Reading a nanobody interface with YiaD

The surface this nanobody covers on YiaD, an inner membrane lipoprotein from Capnocytophaga ochracea, is one face of a helix, the loop that follows it and a neighboring strand. Polar side chains lie toward one end of the helix, while nonpolar ones lead toward an exposed tyrosine in the loop. All structures here are predictions, and every statement about binding is inferred from them rather than measured.

Target sequence: MDRTYFKTGSDELTEGSEQQLKNIVAILKAYPKAAIRLGGYTDNTGSVEGNKKLSERRANSVLNKLVALGANKAQLSAQGYGAEHPLCPANDTPECKAKNRRIDIRLTAK

Starting nanobody: DVQLVESGGGLVQPGGSLRLSCAASESISRFSEMAWYRQGPGEQRELVAVIIRGYPPYYADSVKGRFTISRDNAKNMVYLLMSNLRPEDTAVYYCNRMNRGPWGQGTQVTVSS

Computed backbone of the complex, before any changes:
Amino acid sequence: MDRTYFKTGSDELTEGSEQQLKNIVAILKAYPKAAIRLGGYTDNTGSVEGNKKLSERRANSVLNKLVALGANKAQLSAQGYGAEHPLCPANDTPECKAKNRRIDIRLTAK
Amino acid sequence: DVQLVESGGGLVQPGGSLRLSCAASESISRFSEMAWYRQGPGEQRELVAVIIRGYPPYYADSVKGRFTISRDNAKNMVYLLMSNLRPEDTAVYYCNRMNRGPWGQGTQVTVSS
């Protein structure tokens, strides 16, 4: 089964992306058997352990915002992955690092 | 990353029809969902329609009954058939995998009386 990836910069999902969060809530309401896993990621700065904790806190912050907008918490989960699975593996420029600092959204529906 | 290119926009009169196309750079058969969004002047990008494998499509209330989303995995295409167009449907239309960046340039639809 193909997984659905929903990648946004962490800034778009954590602060100024209210419409994007509302779009997600609409999908969850339309598909009550669907679940969304929020995966937090960082760039490669900082320690491995610190990045995992930071990314998990950010993923949970987005989860809480979705619930506040009306999403069913039972359809949501959050996990931090730290600097794993970079979208921009070079991790060299501010733009590259910004792509890696993200909240991925993965739809699971069965 | 898959590249998505939107096309098929244009200027139409109210009540008219357009079919928007979304061409993918690689096979979309791997993707469970595809979606169309639109952004009017000064607005944030709003969800218009979603197609998820194995489920009925979702439509925003503002377009339900007038728009139809479909996909053709063999041609790597996603479509949005728009009928009975209204001036408030004027926007740049984007296809995407559930709000996943980066966004393409989109295709402009203008409905003018």

Residues are numbered sequentially along each chain, without an antibody numbering scheme. At the start, the binder's framework residues Y37, Q44 and L47 lie along target Q19, N23 and I27. Its CDR2 loop gathers around target Y31, and M98 of CDR3 rests on target I27. Each variant is made from, and compared with, the best design so far, called the parent sequence.

We begin with Y58L in CDR2. The binder's tyrosine packs against target A30 and Y31, and its backbone hydrogen-bonds to Y31. The change is predicted to hurt binding, and the starting design remains the parent sequence. The variant has no reliable docked position, so there are no new contacts to read. Leucine is shorter and branched, and may be unable to lie along the end of the helix as tyrosine does.

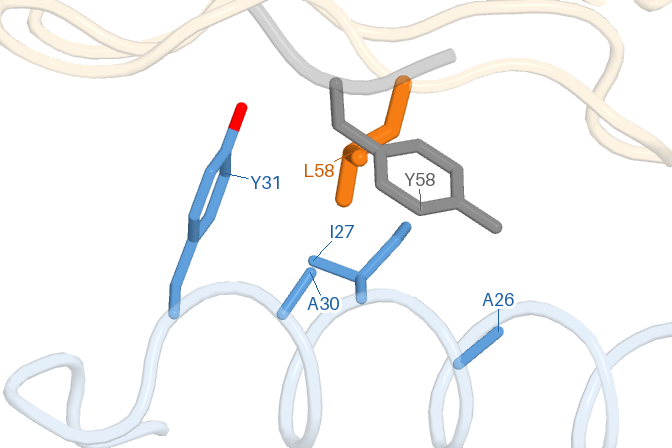
Y58L near target A26, I27, A30 and Y31, with the old side chain in gray, the new one in orange and target residues in blue. In every panel, a dashed line is a polar contact in that particular model; the text follows the consensus of the predictions, so the two can differ.

R97Y replaces a CDR3 arginine that has no consistent contact with the target. Predicted affinity holds about level, and the mutation is not kept. The tyrosine only grazes target M1, while binder W103 gains a hydrogen bond to target D2. These contacts at the start of the target chain seem to add little.

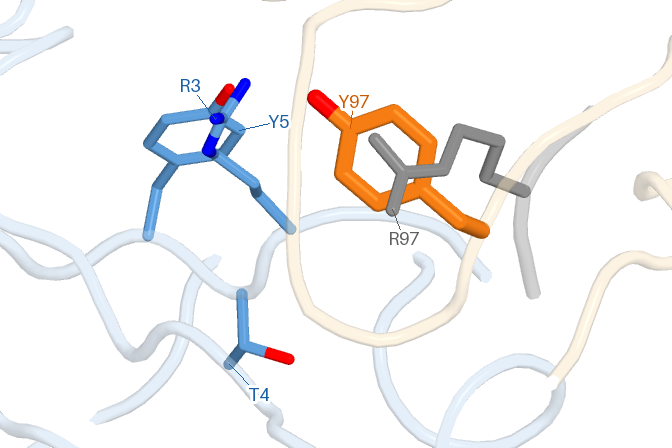
R97Y with target R3, T4 and Y5.

R100K alters another CDR3 arginine without a steady partner. This variant is expected to surpass the parent sequence in binding, and it takes over that role. The lysine forms a salt bridge with target D104, hydrogen-bonds to the backbone of I105 and packs against that residue. Since the charge is unchanged, the gain may come from how the loop fits against the strand, rather than from any need for a positive group.

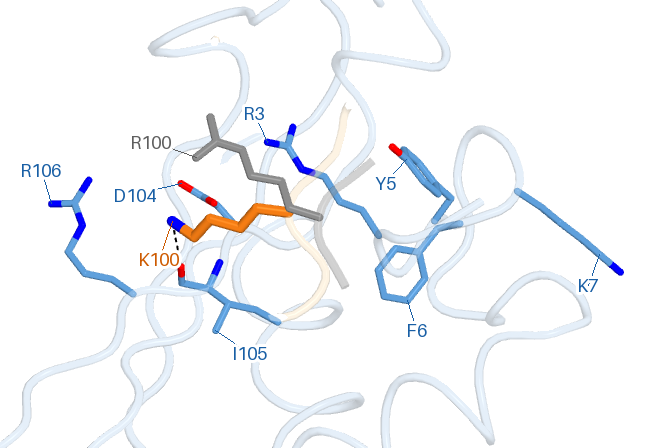
R100K with target D104, I105 and R106.

Y55L and Y58K arrive together in CDR2. Both tyrosines pack on target Y31. Binder Y55 also hydrogen-bonds to the backbone of target K110, while Y58 touches A30 and makes its backbone bond to Y31. The pair is predicted to help binding, and both are carried forward. L55 and K58 keep the packing on Y31 and A30 without those hydrogen bonds, and binder D1 gains a salt bridge with target R3. Neither position apparently needs a ring, and lysine's long hydrocarbon stem can serve as a packing surface. We cannot assign the gain to either mutation alone.

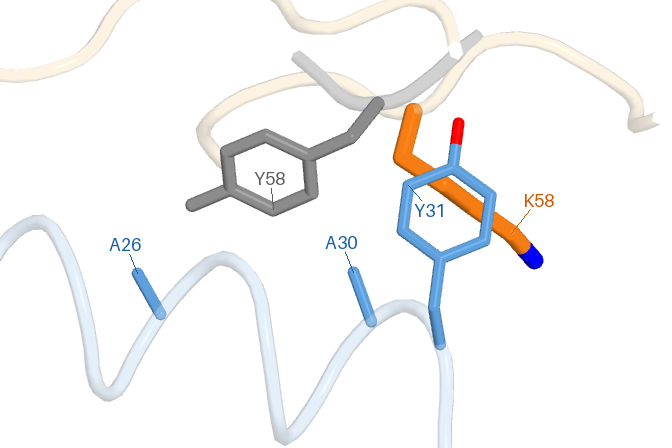
Y58K with target A26, A30 and Y31.

K100G removes the CDR3 lysine, which in the current parent sequence packs on target I105 and hydrogen-bonds to its backbone. Modelled affinity increases, and the glycine is kept. It hardly touches the target, just brushing Q20, but binder Y37 now packs against and hydrogen-bonds to Q20, and binder S32 replaces E33 on target L107. Releasing the lysine from the strand probably lets the nanobody settle better on the helix. A residue can make attractive contacts and still be worth replacing.

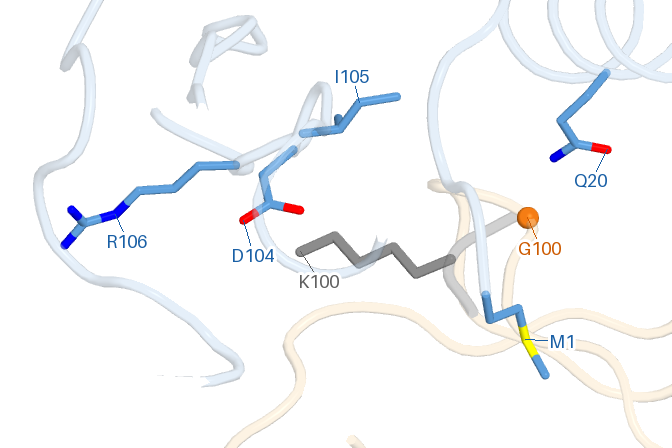
K100G with target M1, Q20, D104 and I105.

L55V shortens the CDR2 leucine that packs against target Y31 and K110. The variant is expected to fall far short of the parent sequence in binding and is dropped. No dependable arrangement of the complex emerges. Valine branches right beside the backbone and probably lacks the reach that leucine and tyrosine both offer here.

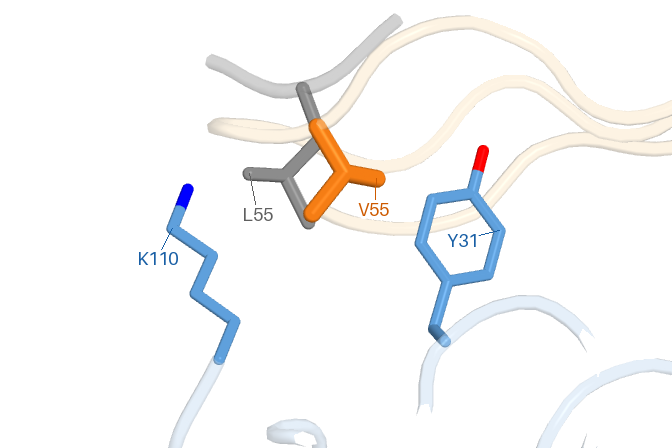
L55V, laid onto the parent sequence's pose, with target Y31 and K110.

P102S changes the proline at the end of CDR3, which packs on target M1. The mutation is predicted to hurt binding and is set aside. Serine only skims target M1 and D2. Binder Y37 loses its hold on target Q20, and the backbone bond from binder R45 moves from target N23 to Q19. Proline restricts the backbone, so replacing it may loosen the loop and shift the framework along the helix.

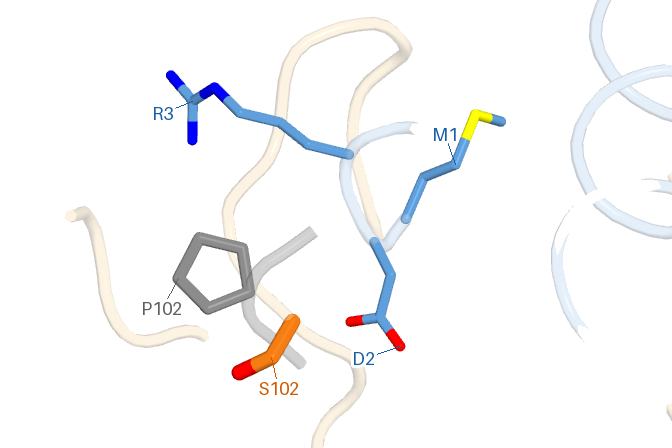
P102S with target M1, D2 and R3.

S32Y enlarges the CDR1 serine resting on target L107. Predicted affinity decreases, so the serine stays. The tyrosine still packs on L107, but binder Y37 stops packing on target Q20, and binder R45 gains a backbone bond to target Q19. The extra bulk may nudge the nanobody away from its better fit.

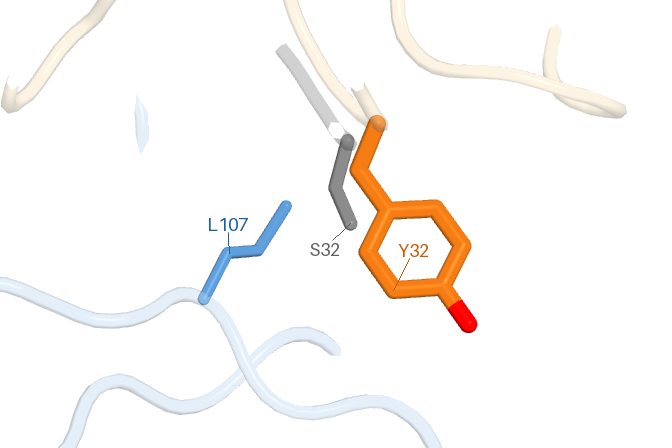
S32Y with target L107.

R97F returns to the CDR3 arginine, which now lightly touches target Q20 and I105. This variant is expected to bind less well than the parent sequence and is discarded. Phenylalanine merely brushes target M1. Binder E33, R45 and N96 pick up contacts, but binder Y37 leaves target Q20 and binder S32 leaves target L107. The similar tyrosine was neutral earlier, before those two pairings formed, so the cost may depend on the surrounding sequence.

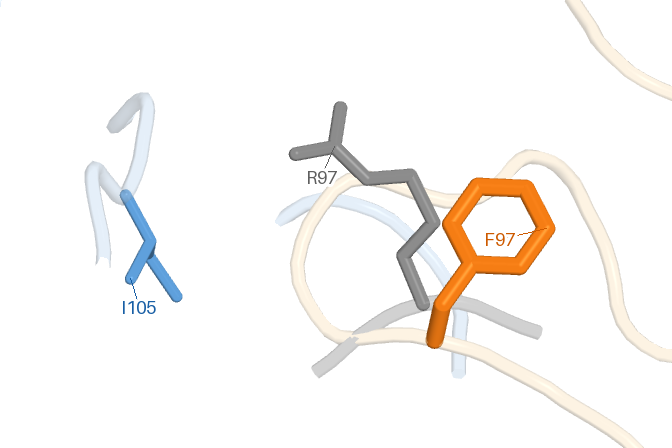
R97F with target I105.

P102Q puts a long polar side chain in place of the binder proline on target M1. The change is computed to weaken binding and is not retained. Glutamine finds no stable partner. Binder E33 and W103 gain packing on target I27 and N23, respectively, while binder Y37 and Q44 lose target Q20 and Q19. As with serine, the effect seems to spread to the framework.

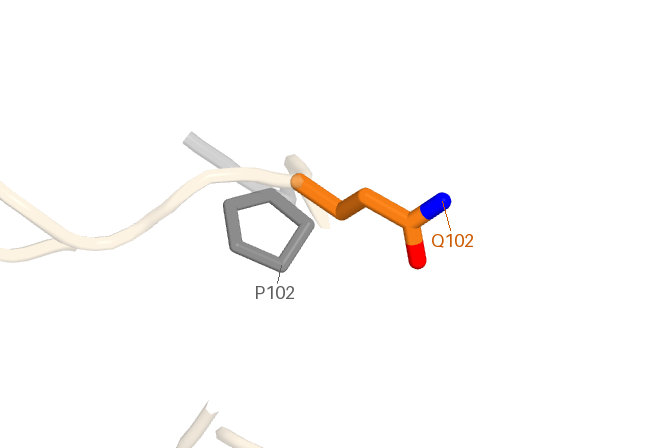
P102Q, with the parent sequence laid onto the new pose and no target residue close enough to draw.

K58L replaces the CDR2 lysine lying against target A30 and Y31. Modelled affinity drops sharply, and the lysine remains. The binder's placement becomes uncertain, as it did with Y58L. Tyrosine and lysine share length but little chemistry, which suggests that reach and shape count for more here than hydrophobicity.

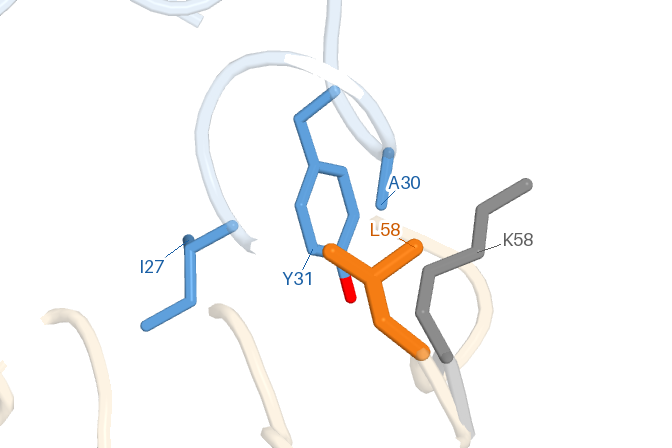
K58L, laid onto the parent sequence's pose, with target I27, A30 and Y31.

F31I and R97E are made together. Binder F31, in CDR1, has no regular target contact, and R97 grazes target Q20 and I105. The variant is expected to trail the parent sequence in binding, and neither mutation is kept. I31 stays off the target, and E97 just reaches target M1. Binder R45, N99 and W103 gain contacts, but binder Y37 loses target Q20 and binder L47 stops packing on target N23. The weaker grip on the helix resembles R97F, although either mutation could be responsible.

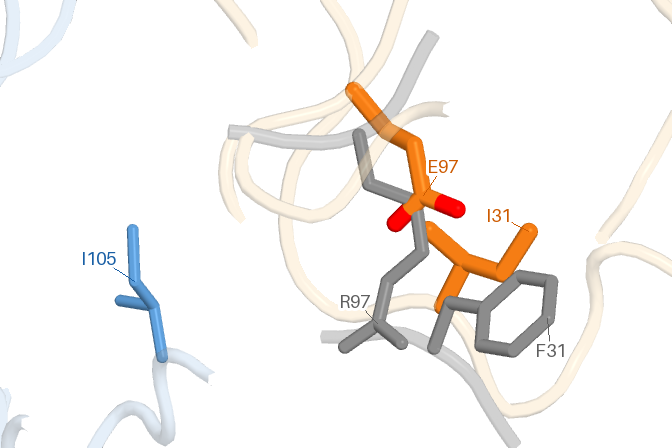
R97E and F31I with target I105.

P57A changes a CDR2 proline that makes only glancing contact with target Y31. The mutation is predicted to be roughly neutral for binding, so the parent sequence stands. Alanine touches Y31 just as lightly, and binder M98 loses its packing on target I105 at no evident cost. This proline's ring appears dispensable.

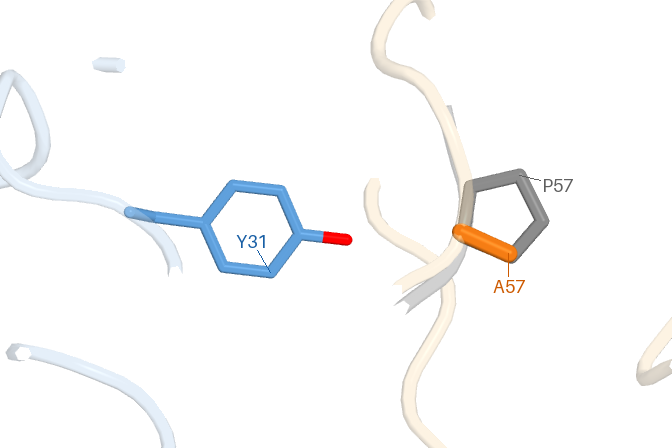
P57A with target Y31.

I52E and K58Y change two CDR2 residues that pack on target Y31, the lysine also touching A30. Predicted affinity falls steeply, and both are rejected. The complex has no trustworthy pose. Tyrosine was workable at position 58 in the starting design, so suspicion falls on the glutamate, which would put a charge where a nonpolar side chain met the ring. The pairing leaves that unproven.

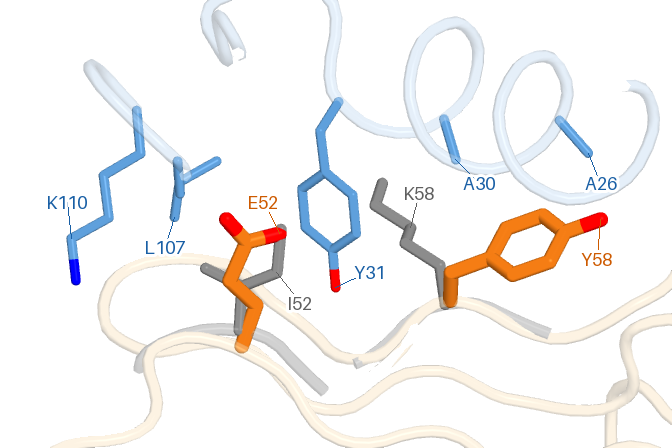
K58Y and I52E, laid onto the parent sequence's pose, with target A30, Y31, L107 and K110.

P102L offers a larger nonpolar residue in place of the binder proline on target M1. The variant is expected to bind far less well than the parent sequence and is dropped. Leucine packs on target R3 instead, and binder E33 gains target I27, but binder Y37 and Q44 again lose target Q20 and Q19. Hydrophobicity does not seem to replace proline's backbone constraint.

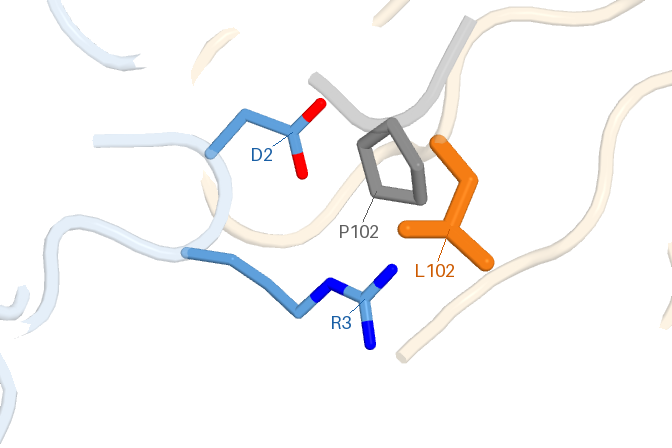
P102L, with the parent sequence laid onto the new pose, near target D2 and R3.

I51M alters a CDR2 isoleucine that scarcely touches target Y31. The change is predicted to hurt binding, and the isoleucine stays. Methionine's contact is equally faint, yet binder S32 and Y37 stop packing on target L107 and Q20, while binder R45 gains a backbone bond to target Q19. The local contacts do not explain this, though an effect on the nanobody's own packing is possible.

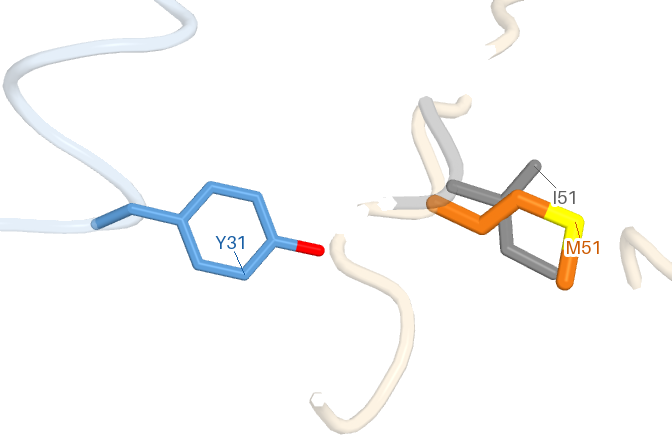
I51M with target Y31.

I52E is next combined with P102W, replacing the binder residues that pack on target Y31 and M1, respectively. Computed affinity decreases greatly, and neither is carried forward. No convincing docked position is found. Either could be at fault, since I52E appeared in another poorly placed variant and the other replacements for P102 were all unfavorable.

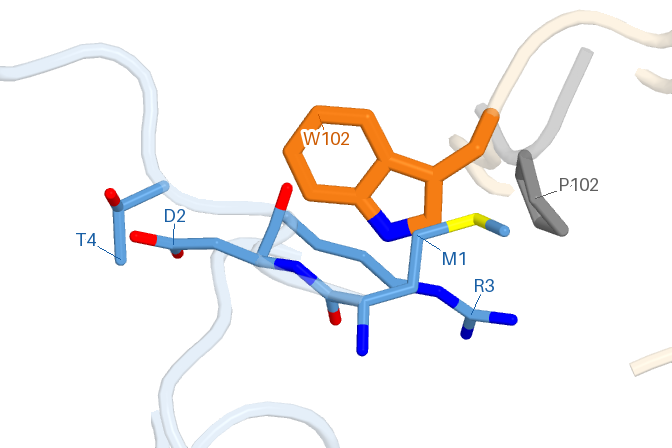
P102W, laid onto the parent sequence's pose, with target M1, D2, R3 and T4.

G100Y adds a large ring at the CDR3 glycine that brushes target Q20. The variant is expected to roughly equal the parent sequence in binding, so the glycine is retained. Tyrosine packs on target D2 and Q20 and makes a backbone-to-backbone hydrogen bond with D2. There is evidently room here, which suggests that glycine's earlier advantage was not simply its small size.

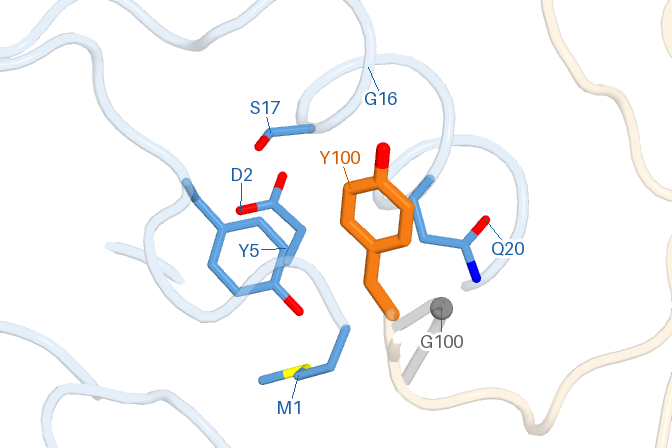
G100Y with target M1, D2 and Q20.

The best design overall carries Y55L, Y58K and R100G, the last reached by way of lysine. It is predicted to bind far better than the starting nanobody, with a confidently modelled interface.

Final nanobody: DVQLVESGGGLVQPGGSLRLSCAASESISRFSEMAWYRQGPGEQRELVAVIIRGLPPKYADSVKGRFTISRDNAKNMVYLLMSNLRPEDTAVYYCNRMNGGPWGQGTQVTVSS

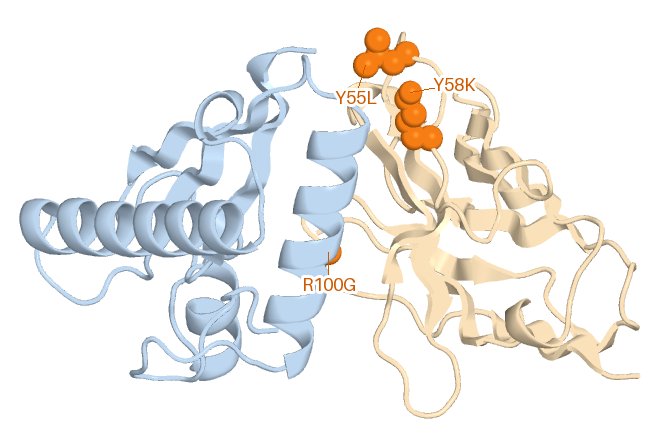
The final complex, with the target in pale blue, the binder in pale orange and side chains that differ from the start as orange spheres.

The predictions favor a binder that holds both ends of the target helix. Around target Y31, they favor nonpolar packing from binder V50, I52 and L55, with a long side chain such as lysine at 58 also covering target A30. Avoid valine at 55, leucine at 58 and probably a negative charge at 52. In the middle, the nonpolar binder residues L47 and M98 cover target I27, with M98 also reaching I24 and I105. At the polar end, binder Q44 rests on target Q19, and binder Y37 supplies a ring and a hydrogen bond to target Q20, a pairing weakened in many of the less favorable variants.

Around this core, the predictions favor keeping the binder's proline at 102, isoleucine at 51, arginine at 97 and small serine at 32. Position 57 accepts alanine, and position 100 does better with glycine or tyrosine than with the basic residues tried. Above all, they argue against trading the grip on the helix for scattered contacts at the start of the target chain.